Scientist: The target is large ribosomal subunit protein bL9 from Candidatus Terrybacteria: MRVILLTDVSDVGKQWEVHDVSDGYARNVLIPRGLAAIAAEAHMKQAEQARQQLAQQEEEELRKVQELASAIDGFEVVIRARTNPNGDLYAAVTPRQIADVLAKEGHEVPLRALGLPEPVKHIGEYPVMVTLDHGLEAQLKLIVEEEPESSSPEESRPDSS

The starting nanobody, numbered sequentially along its chain, is: QVQLVESGGGSVQAGGSLRLSCAASGYTYLIVAMAWFRQAPGKGDERVAVITIENGITNYADSVKGRFTISQDNAKNTVYLQMNSLKPEDTALYYCASLRYLSPNEYKPNWGQGTQVTVSS

Computed backbone of the complex, before any changes:
């Protein structure tokens, strides 16, 4: 019997995997305990009819993710923030702030893809792993700097109307 | 292609409740299971709840058993996560996933963008 694992099951496999197991094991252990479900082949005719279109869509998505990974790999995200005298931030840098900088540069990266293993609470440079769809990865550089003084002459707008 | 859109996140005090929704669109007949995951700051991903579409079989992470309930409305191609007795440690980005049937030997997941849940003490 083919089953989809709903959680990691020792000696069988990991969540989302499809495994062929004995009918008795599936019906008496895995399914009643909510550890697996029957791998239904429902809509197989519909999937076969759409197979060429599905393959084209998957290829196009892969190409887009490859282009995104190439575009952001090694990209420097600069975030300027107010700090105390020791360079500590008043609030940690969030994945949203990183995603917003990337979006401003035309790169749409989901929040869940931005891996920050530790909260960033200090000025410095940090590697950020970006885990994209199709098993693709990229690494960007987060640069956290102290906010410049507001009195800078270059920041003035004397001709604004 | 299957698109997933989460909603219902927000801020709530400890002990409160929220209900998340994940609406699926596109090739929804390919979906065989849906799940909720969460990602907390500085922590890895945790699978919170899963439901099979055909038979409604569910499984929950130990950390949420008895407090969270996953359910589905197949007429709307939507799954829900009812979150009760919320704790500060439930603060996370919650995102849904769908497992799609592509061929007899190829099942592939896809993910939504997520919705933020913040639980203050």
């Amino acid at each position: 019997m083919r089953v989809i694992l709903l959680t990691d099951v020792s000696d069988v496999g990991k969540q989302w995997e499809v495994h062929d197991v004995s009918d008795g094991y599936a019906r008496n252990v895995l399914i009643p305990r909510g550890l697996a479900a029957i791998a239904a082949e429902a809509h197989m005719k519909q999937a076969e009819q759409a197979r060429q279109q599905l393959a084209q869509q998957e290829e196009e998505e892969l190409r887009k993710v490859q282009e995104l990974a190439s575009a952001i790999d090694g990209f420097e995200v600069v975030i300027r923030a107010r700090t105390n005298p020791n360079g500590d931030l008043y609030a940690a840098v969030t994945p949203r702030q990183i995603a917003d900088v990337l979006a401003k540069e035309g790169h749409e990266v989901p929040l869940r893809a931005l891996g920050l293993p530790e909260p960033v609470k200090h000025i410095g440079e940090y590697p950020v792993m970006v885990t994209l769809d199709h098993g693709l990865e990229a690494q960007l550089k987060l640069i956290v700097e102290e906010e410049p003084e507001s009195s800078s002459p270059e920041e003035s707008r004397p001709d604004s109307s | 292609q299957v698109q997933l859109v989460e909603s219902g996140g927000g801020s709530v005090q400890a002990g409160g409740s929220l209900r998340l929704s994940c609406a699926a669109s596109g090739y929804t007949y390919l979906i065989v299971a849906m799940a909720w995951f969460r990602q907390a700051p500085g922590k890895g991903d945790e699978r919170v709840a899963v439901i099979t579409i055909e038979n409604g079989i569910t499984n929950y992470a130990d950390s949420v058993k008895g407090r969270f309930t996953i359910s589905q409305d197949n007429a709307k191609n939507t799954v829900y996560l009812q979150m009760n007795s919320l704790k500060p440690e439930d603060t996370a980005l919650y995102y849904c996933a769908s497992l799609r049937y592509l061929s007899p030997n190829e099942y592939k997941p896809n993910w939504g963008q997520g919705t933020q849940v913040t639980v203050s003490s």

Colleague: Every structure and binding outcome here comes from prediction, with nothing measured.

Scientist: The first step is L99R, in the binder's CDR3. What happens?

Colleague: Predicted affinity falls sharply, so the starting design remains the baseline. L99 rests against the target's I4 and W16, whereas the arginine variant cannot be placed with confidence. A long, charged side chain probably fits poorly against those nonpolar strand residues.

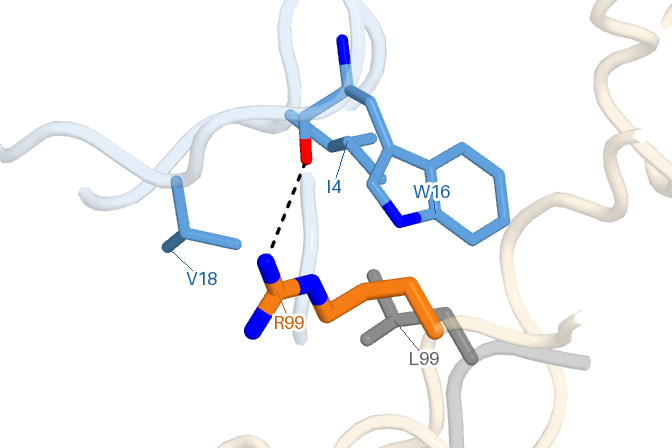
L99R beside target I4, W16 and V18, with the old side chain gray, the new one orange and target residues blue. Each close-up shows one of several predicted models, with close polar atoms joined by dashes; a bond that most other predictions lack is treated as absent in the text.

Scientist: What about Y29H in CDR1 together with P104V in CDR3?

Colleague: The pair comes out behind in the prediction and is dropped. In the baseline, Y29 touches target Q46, and P104 makes a backbone hydrogen bond to target R2. The variant has no reliable pose, and this step cannot separate the two mutations.

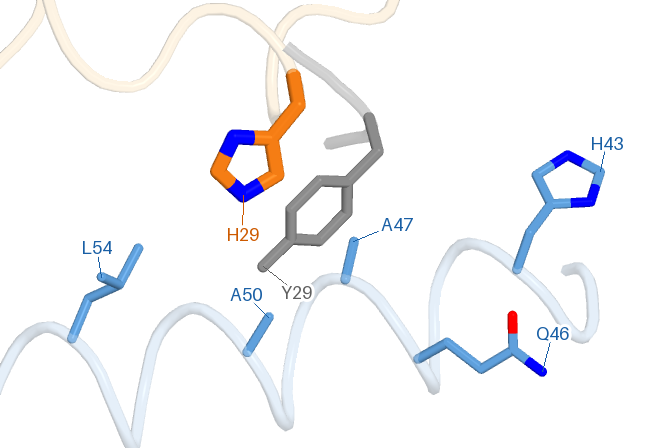
Y29H with target H43, Q46, A47, A50 and L54.

Scientist: And L30S in CDR1 with L99V?

Colleague: That design is far inferior by the score, and neither mutation stays. L30 lies against A47 and L54 on a target helix, while L99 meets target I4 and W16. Shortening both side chains may weaken two patches at once, though no dependable pose shows it.

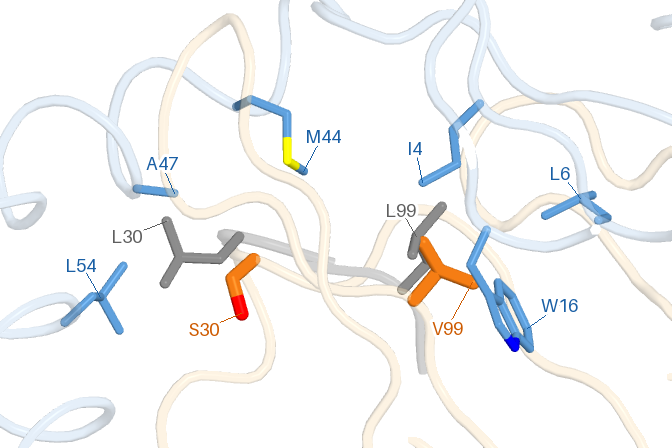
L99V and L30S among target I4, W16, A47 and L54.

Scientist: How does Y29L do by itself?

Colleague: Predicted affinity is lower, so tyrosine stays. Its ring lies against target Q46, and with leucine the binder's placement becomes uncertain. A broad ring with a polar tip may suit that glutamine better than a branched hydrocarbon does.

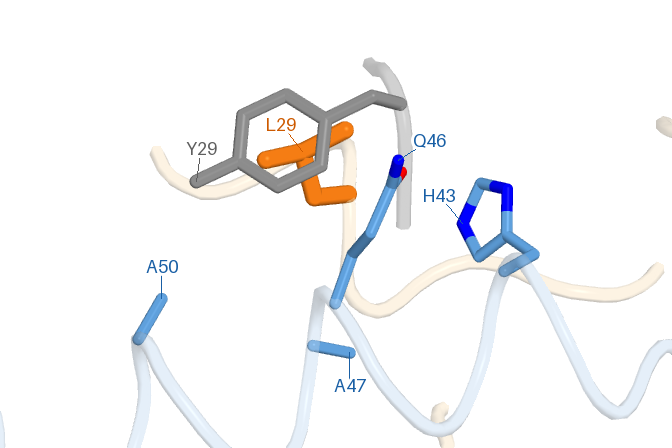
Y29L near target H43, Q46, A47 and A50.

Scientist: Suppose Y27V, in CDR1, is paired with P104V.

Colleague: Predicted affinity falls, and the baseline holds. Y27 hydrogen-bonds to target Q53 and leans on target L54, and valine has neither its hydroxyl nor its reach. Replacing P104 could also loosen the loop near target R2. No convincing pose emerges, and either mutation could be responsible.

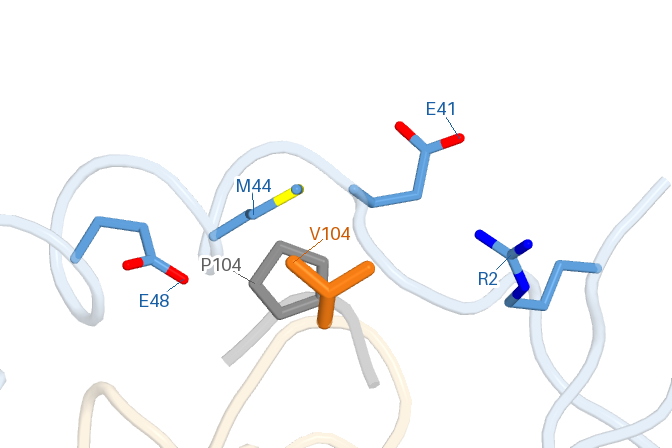
P104V with target R2, E41, M44 and E48.

Scientist: What does Y27E do alone?

Colleague: It is inferior by the score and is set aside. Glutamate could in principle accept a hydrogen bond from target Q53, but it would put a charge where the ring covers target L54. That suggests the ring matters, although the variant's contacts cannot be read with confidence.

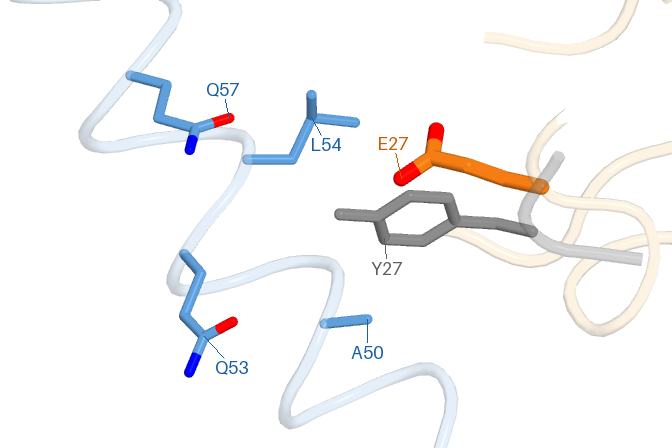
Y27E beside target A50, Q53, L54 and Q57.

Scientist: The next step combines A33D in CDR1 with L99G.

Colleague: It comes out far behind in the prediction, so both are discarded. Binder A33 and L99 both touch target W16, and the variant finds no trustworthy placement. Aspartate may bury a charge beside that ring, while glycine removes a side chain and adds flexibility. Their shares of the loss are unknown.

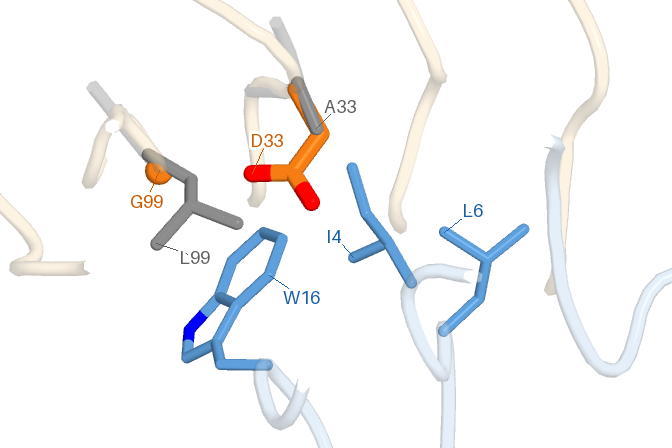
L99G and A33D, laid onto the earlier design's pose, with target I4, L6 and W16.

Scientist: How about N59I in CDR2 with Y101M in CDR3?

Colleague: Predicted affinity is much lower, leaving the baseline unchanged. N59 hydrogen-bonds to the backbone of target G34, which an isoleucine side chain cannot do. Y101 sits against target M44 and A47, where flexible methionine may be a poor substitute for a flat ring. Either could matter, and the pose is too uncertain to say more.

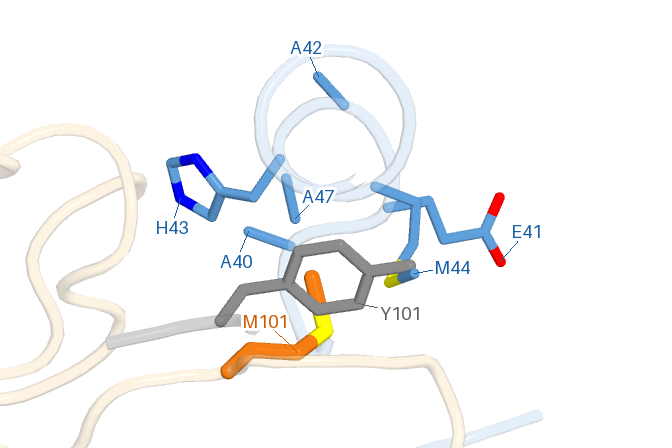
Y101M near target H43, M44 and A47.

Scientist: What does P104A give?

Colleague: It is inferior by the score, so proline is retained. Alanine keeps the backbone hydrogen bond to target R2. Elsewhere, binder Y27 gains contact with target Q57, and framework R47 loses its hydrogen bond to target T7. Since the local bond survives, proline's value may lie in shaping the loop.

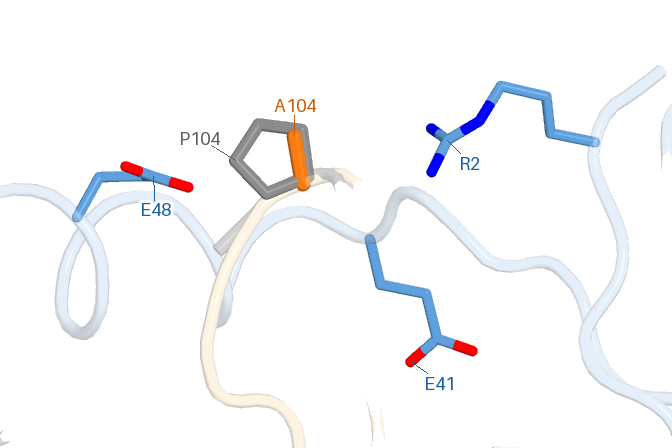
P104A with target R2, E41 and E48.

Scientist: Now take T52N in CDR2 and Y107F in CDR3.

Colleague: Predicted affinity rises, and both enter the baseline. T52 rests on target L6 and A37, while N52 only grazes target A36 and A37. F107 keeps the tyrosine's contacts with target I4 and V18 and adds A39. Binder L30 also reaches target Q46, and Y101 reaches target A39 and H43, though P104 loses its bond to target R2. Shedding a hydroxyl plausibly suits the nonpolar patch, but neither mutation is tested alone.

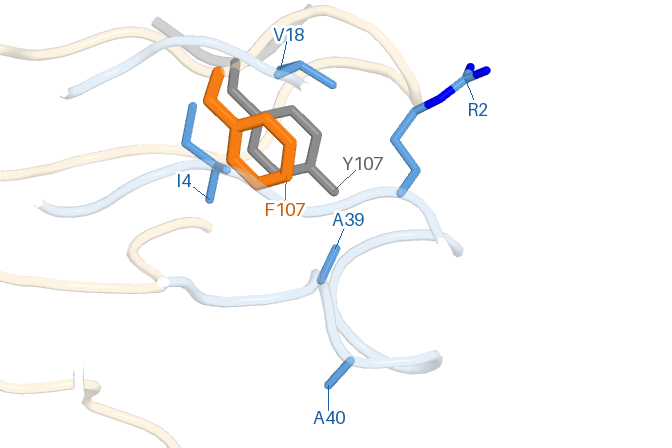
Y107F among target R2, I4, V18, A39 and A40.

Scientist: On that baseline, what does L99N do?

Colleague: It comes out ahead in the prediction and is carried forward. Asparagine stays against target W16 but gives up target I4, which binder V32 picks up. Binder L30 gains a backbone hydrogen bond to target H43, and Q1 meets target L54. Meanwhile, binder F37 leaves target Q15 and W16, and Y101 leaves target A39. Position 99 evidently need not be hydrophobic, and a compact, neutral amide may let the neighbouring loops settle more favorably.

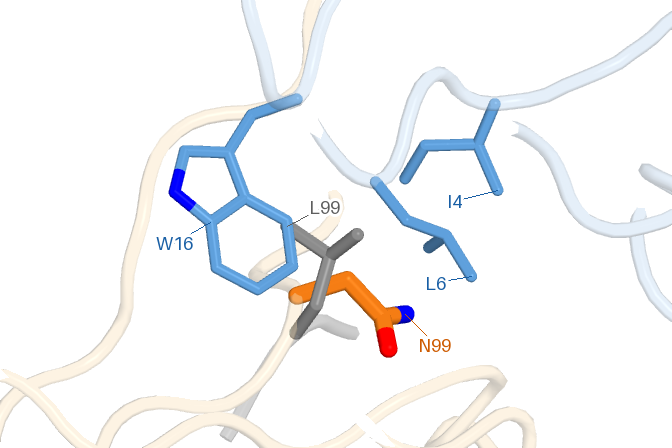
L99N beside target I4, L6 and W16.

Scientist: And the same substitution in CDR1, L30N?

Colleague: Predicted affinity falls steeply, so L30 stays. Besides its backbone bond to target H43, leucine fits against target A47 and L54. Asparagine is similar in size but polar, and the variant has no credible pose. I infer that this helix face favors a nonpolar partner.

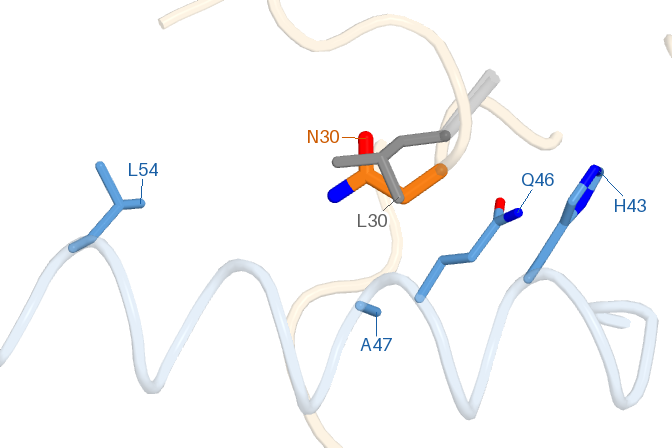
L30N with target H43, Q46, A47 and L54.

Scientist: What comes of N105G, in CDR3?

Colleague: The variant is inferior by the score and is not kept. N105 hydrogen-bonds to target R2, whereas glycine merely brushes target V18. The backbone bond from binder P104 to R2, present again in this baseline, also disappears. The amide probably helps hold this stretch of loop against the target's strands.

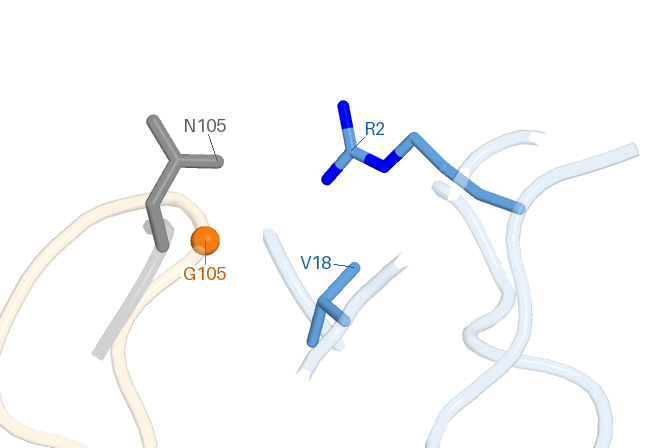
N105G near target R2 and V18.

Scientist: How does I57G fare in CDR2?

Colleague: Predicted affinity is lower, and isoleucine remains. In the current baseline, binder I57 lies against I31 and P32 of a target helix. Glycine makes no lasting contact with the target, so the missing side-chain surface is a likely cause.

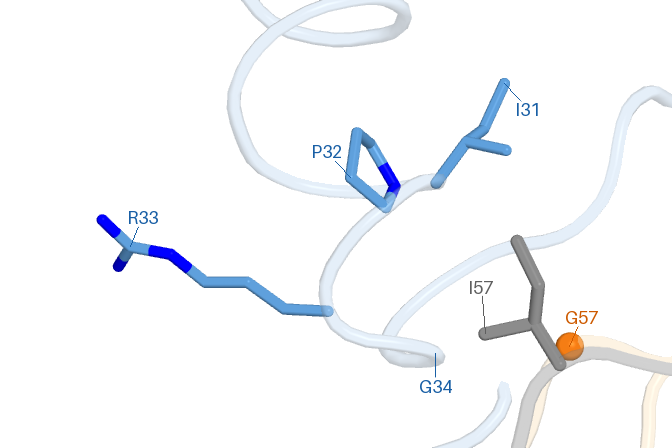
I57G with target I31, P32, R33 and G34.

Scientist: And I57Q at the same position?

Colleague: It is about level in the prediction, so the baseline keeps I57. Glutamine holds on to target P32 but not target I31. Binder L30 gains contact with target H43, and N59 with target T7. Compared with glycine, this suggests that reaching the helix matters more than being strictly hydrophobic.

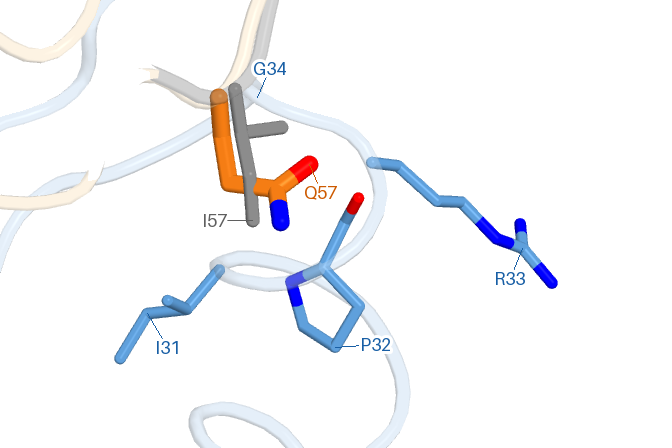
I57Q with target I31, P32, R33 and G34.

Scientist: What if A33D comes with S98G, in CDR3?

Colleague: That pair is far inferior by the score, and both are dropped. In this baseline, A33 touches target L6 and S98 only skims target W16. The variant cannot be positioned reliably. Both designs containing A33D do very poorly, consistent with a charge being unwelcome there, but each also introduces a glycine into CDR3.

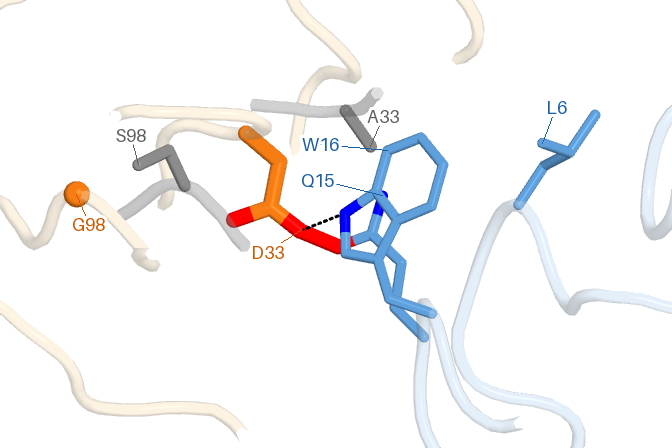
A33D and S98G near target L6, Q15 and W16.

Scientist: What is the result of L102V, in CDR3?

Colleague: Predicted affinity is higher, and the mutation joins the baseline. Leucine presses against target E58, while valine makes only glancing contact with target R51. Binder L30 gains target A50, A33 gains target W16, and Y101 gains target E48. In exchange, binder Q1 loses its backbone bond to target Q57, L30 leaves target L54, and framework L93 leaves target L111. The smaller side chain may allow a better seating, but these mixed changes do not clearly explain the gain.

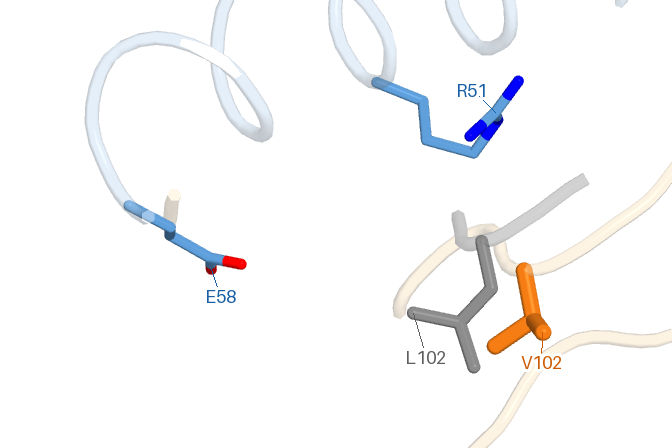
L102V beside target R51 and E58.

Scientist: Which design is best overall?

Colleague: The one carrying T52N, L99N, L102V and Y107F. Its predicted affinity is far higher than the starting design's, and its interface is modelled with moderate confidence. Its sequence is: QVQLVESGGGSVQAGGSLRLSCAASGYTYLIVAMAWFRQAPGKGDERVAVINIENGITNYADSVKGRFTISQDNAKNTVYLQMNSLKPEDTALYYCASNRYVSPNEFKPNWGQGTQVTVSS

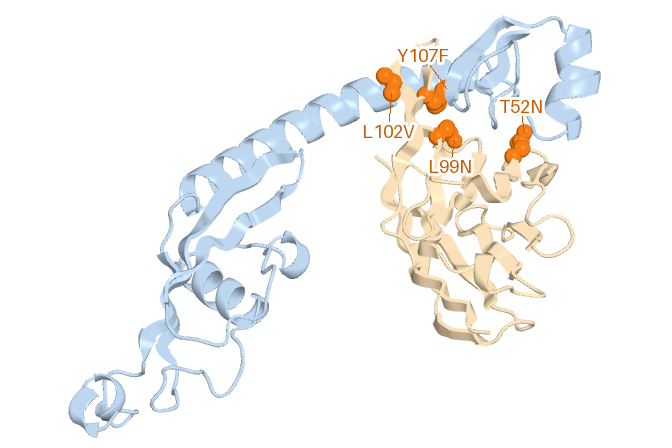
The whole final complex, with the target pale blue, the binder pale orange and the side chains that differ from the start as orange spheres.

Scientist: So what does this target want from a binder?

Colleague: The predictions favor uncharged, mostly nonpolar cover for the target's I4, L6, W16 and V18. The binder supplies an aromatic F107, small V32 and A33, and V50 and P109. At binder position 99, beside target W16, compact asparagine is preferred to leucine.

Along the target helix running from M44 to L54, they favor a hydrophobic L30 and tyrosines at binder positions 27 and 29, although Y29 is not among the final model's main contacts. Binder Y101 lies along that helix and hydrogen-bonds to target E48, but its contribution is never isolated. Next to it, valine is preferred to leucine at 102. Binder position 57 appears to need enough side chain to reach target P32, with isoleucine or glutamine serving about equally.

Polar contacts surround these patches in the final model. Binder P104 and N105 bond to target R2, R47 to target Q15, and N59 to the backbone of target R33. The backbones of binder N105 and F107 also pair with those of target V18 and W16.

Scientist: And what should a design avoid?

Colleague: The predictions most strongly disfavor arginine at binder position 99 and asparagine at 30. They also go against glutamate at 27, leucine at 29, glycine at 57 or 105, and replacing P104. Aspartate at 33 is suspect too, though that evidence comes only from paired mutations.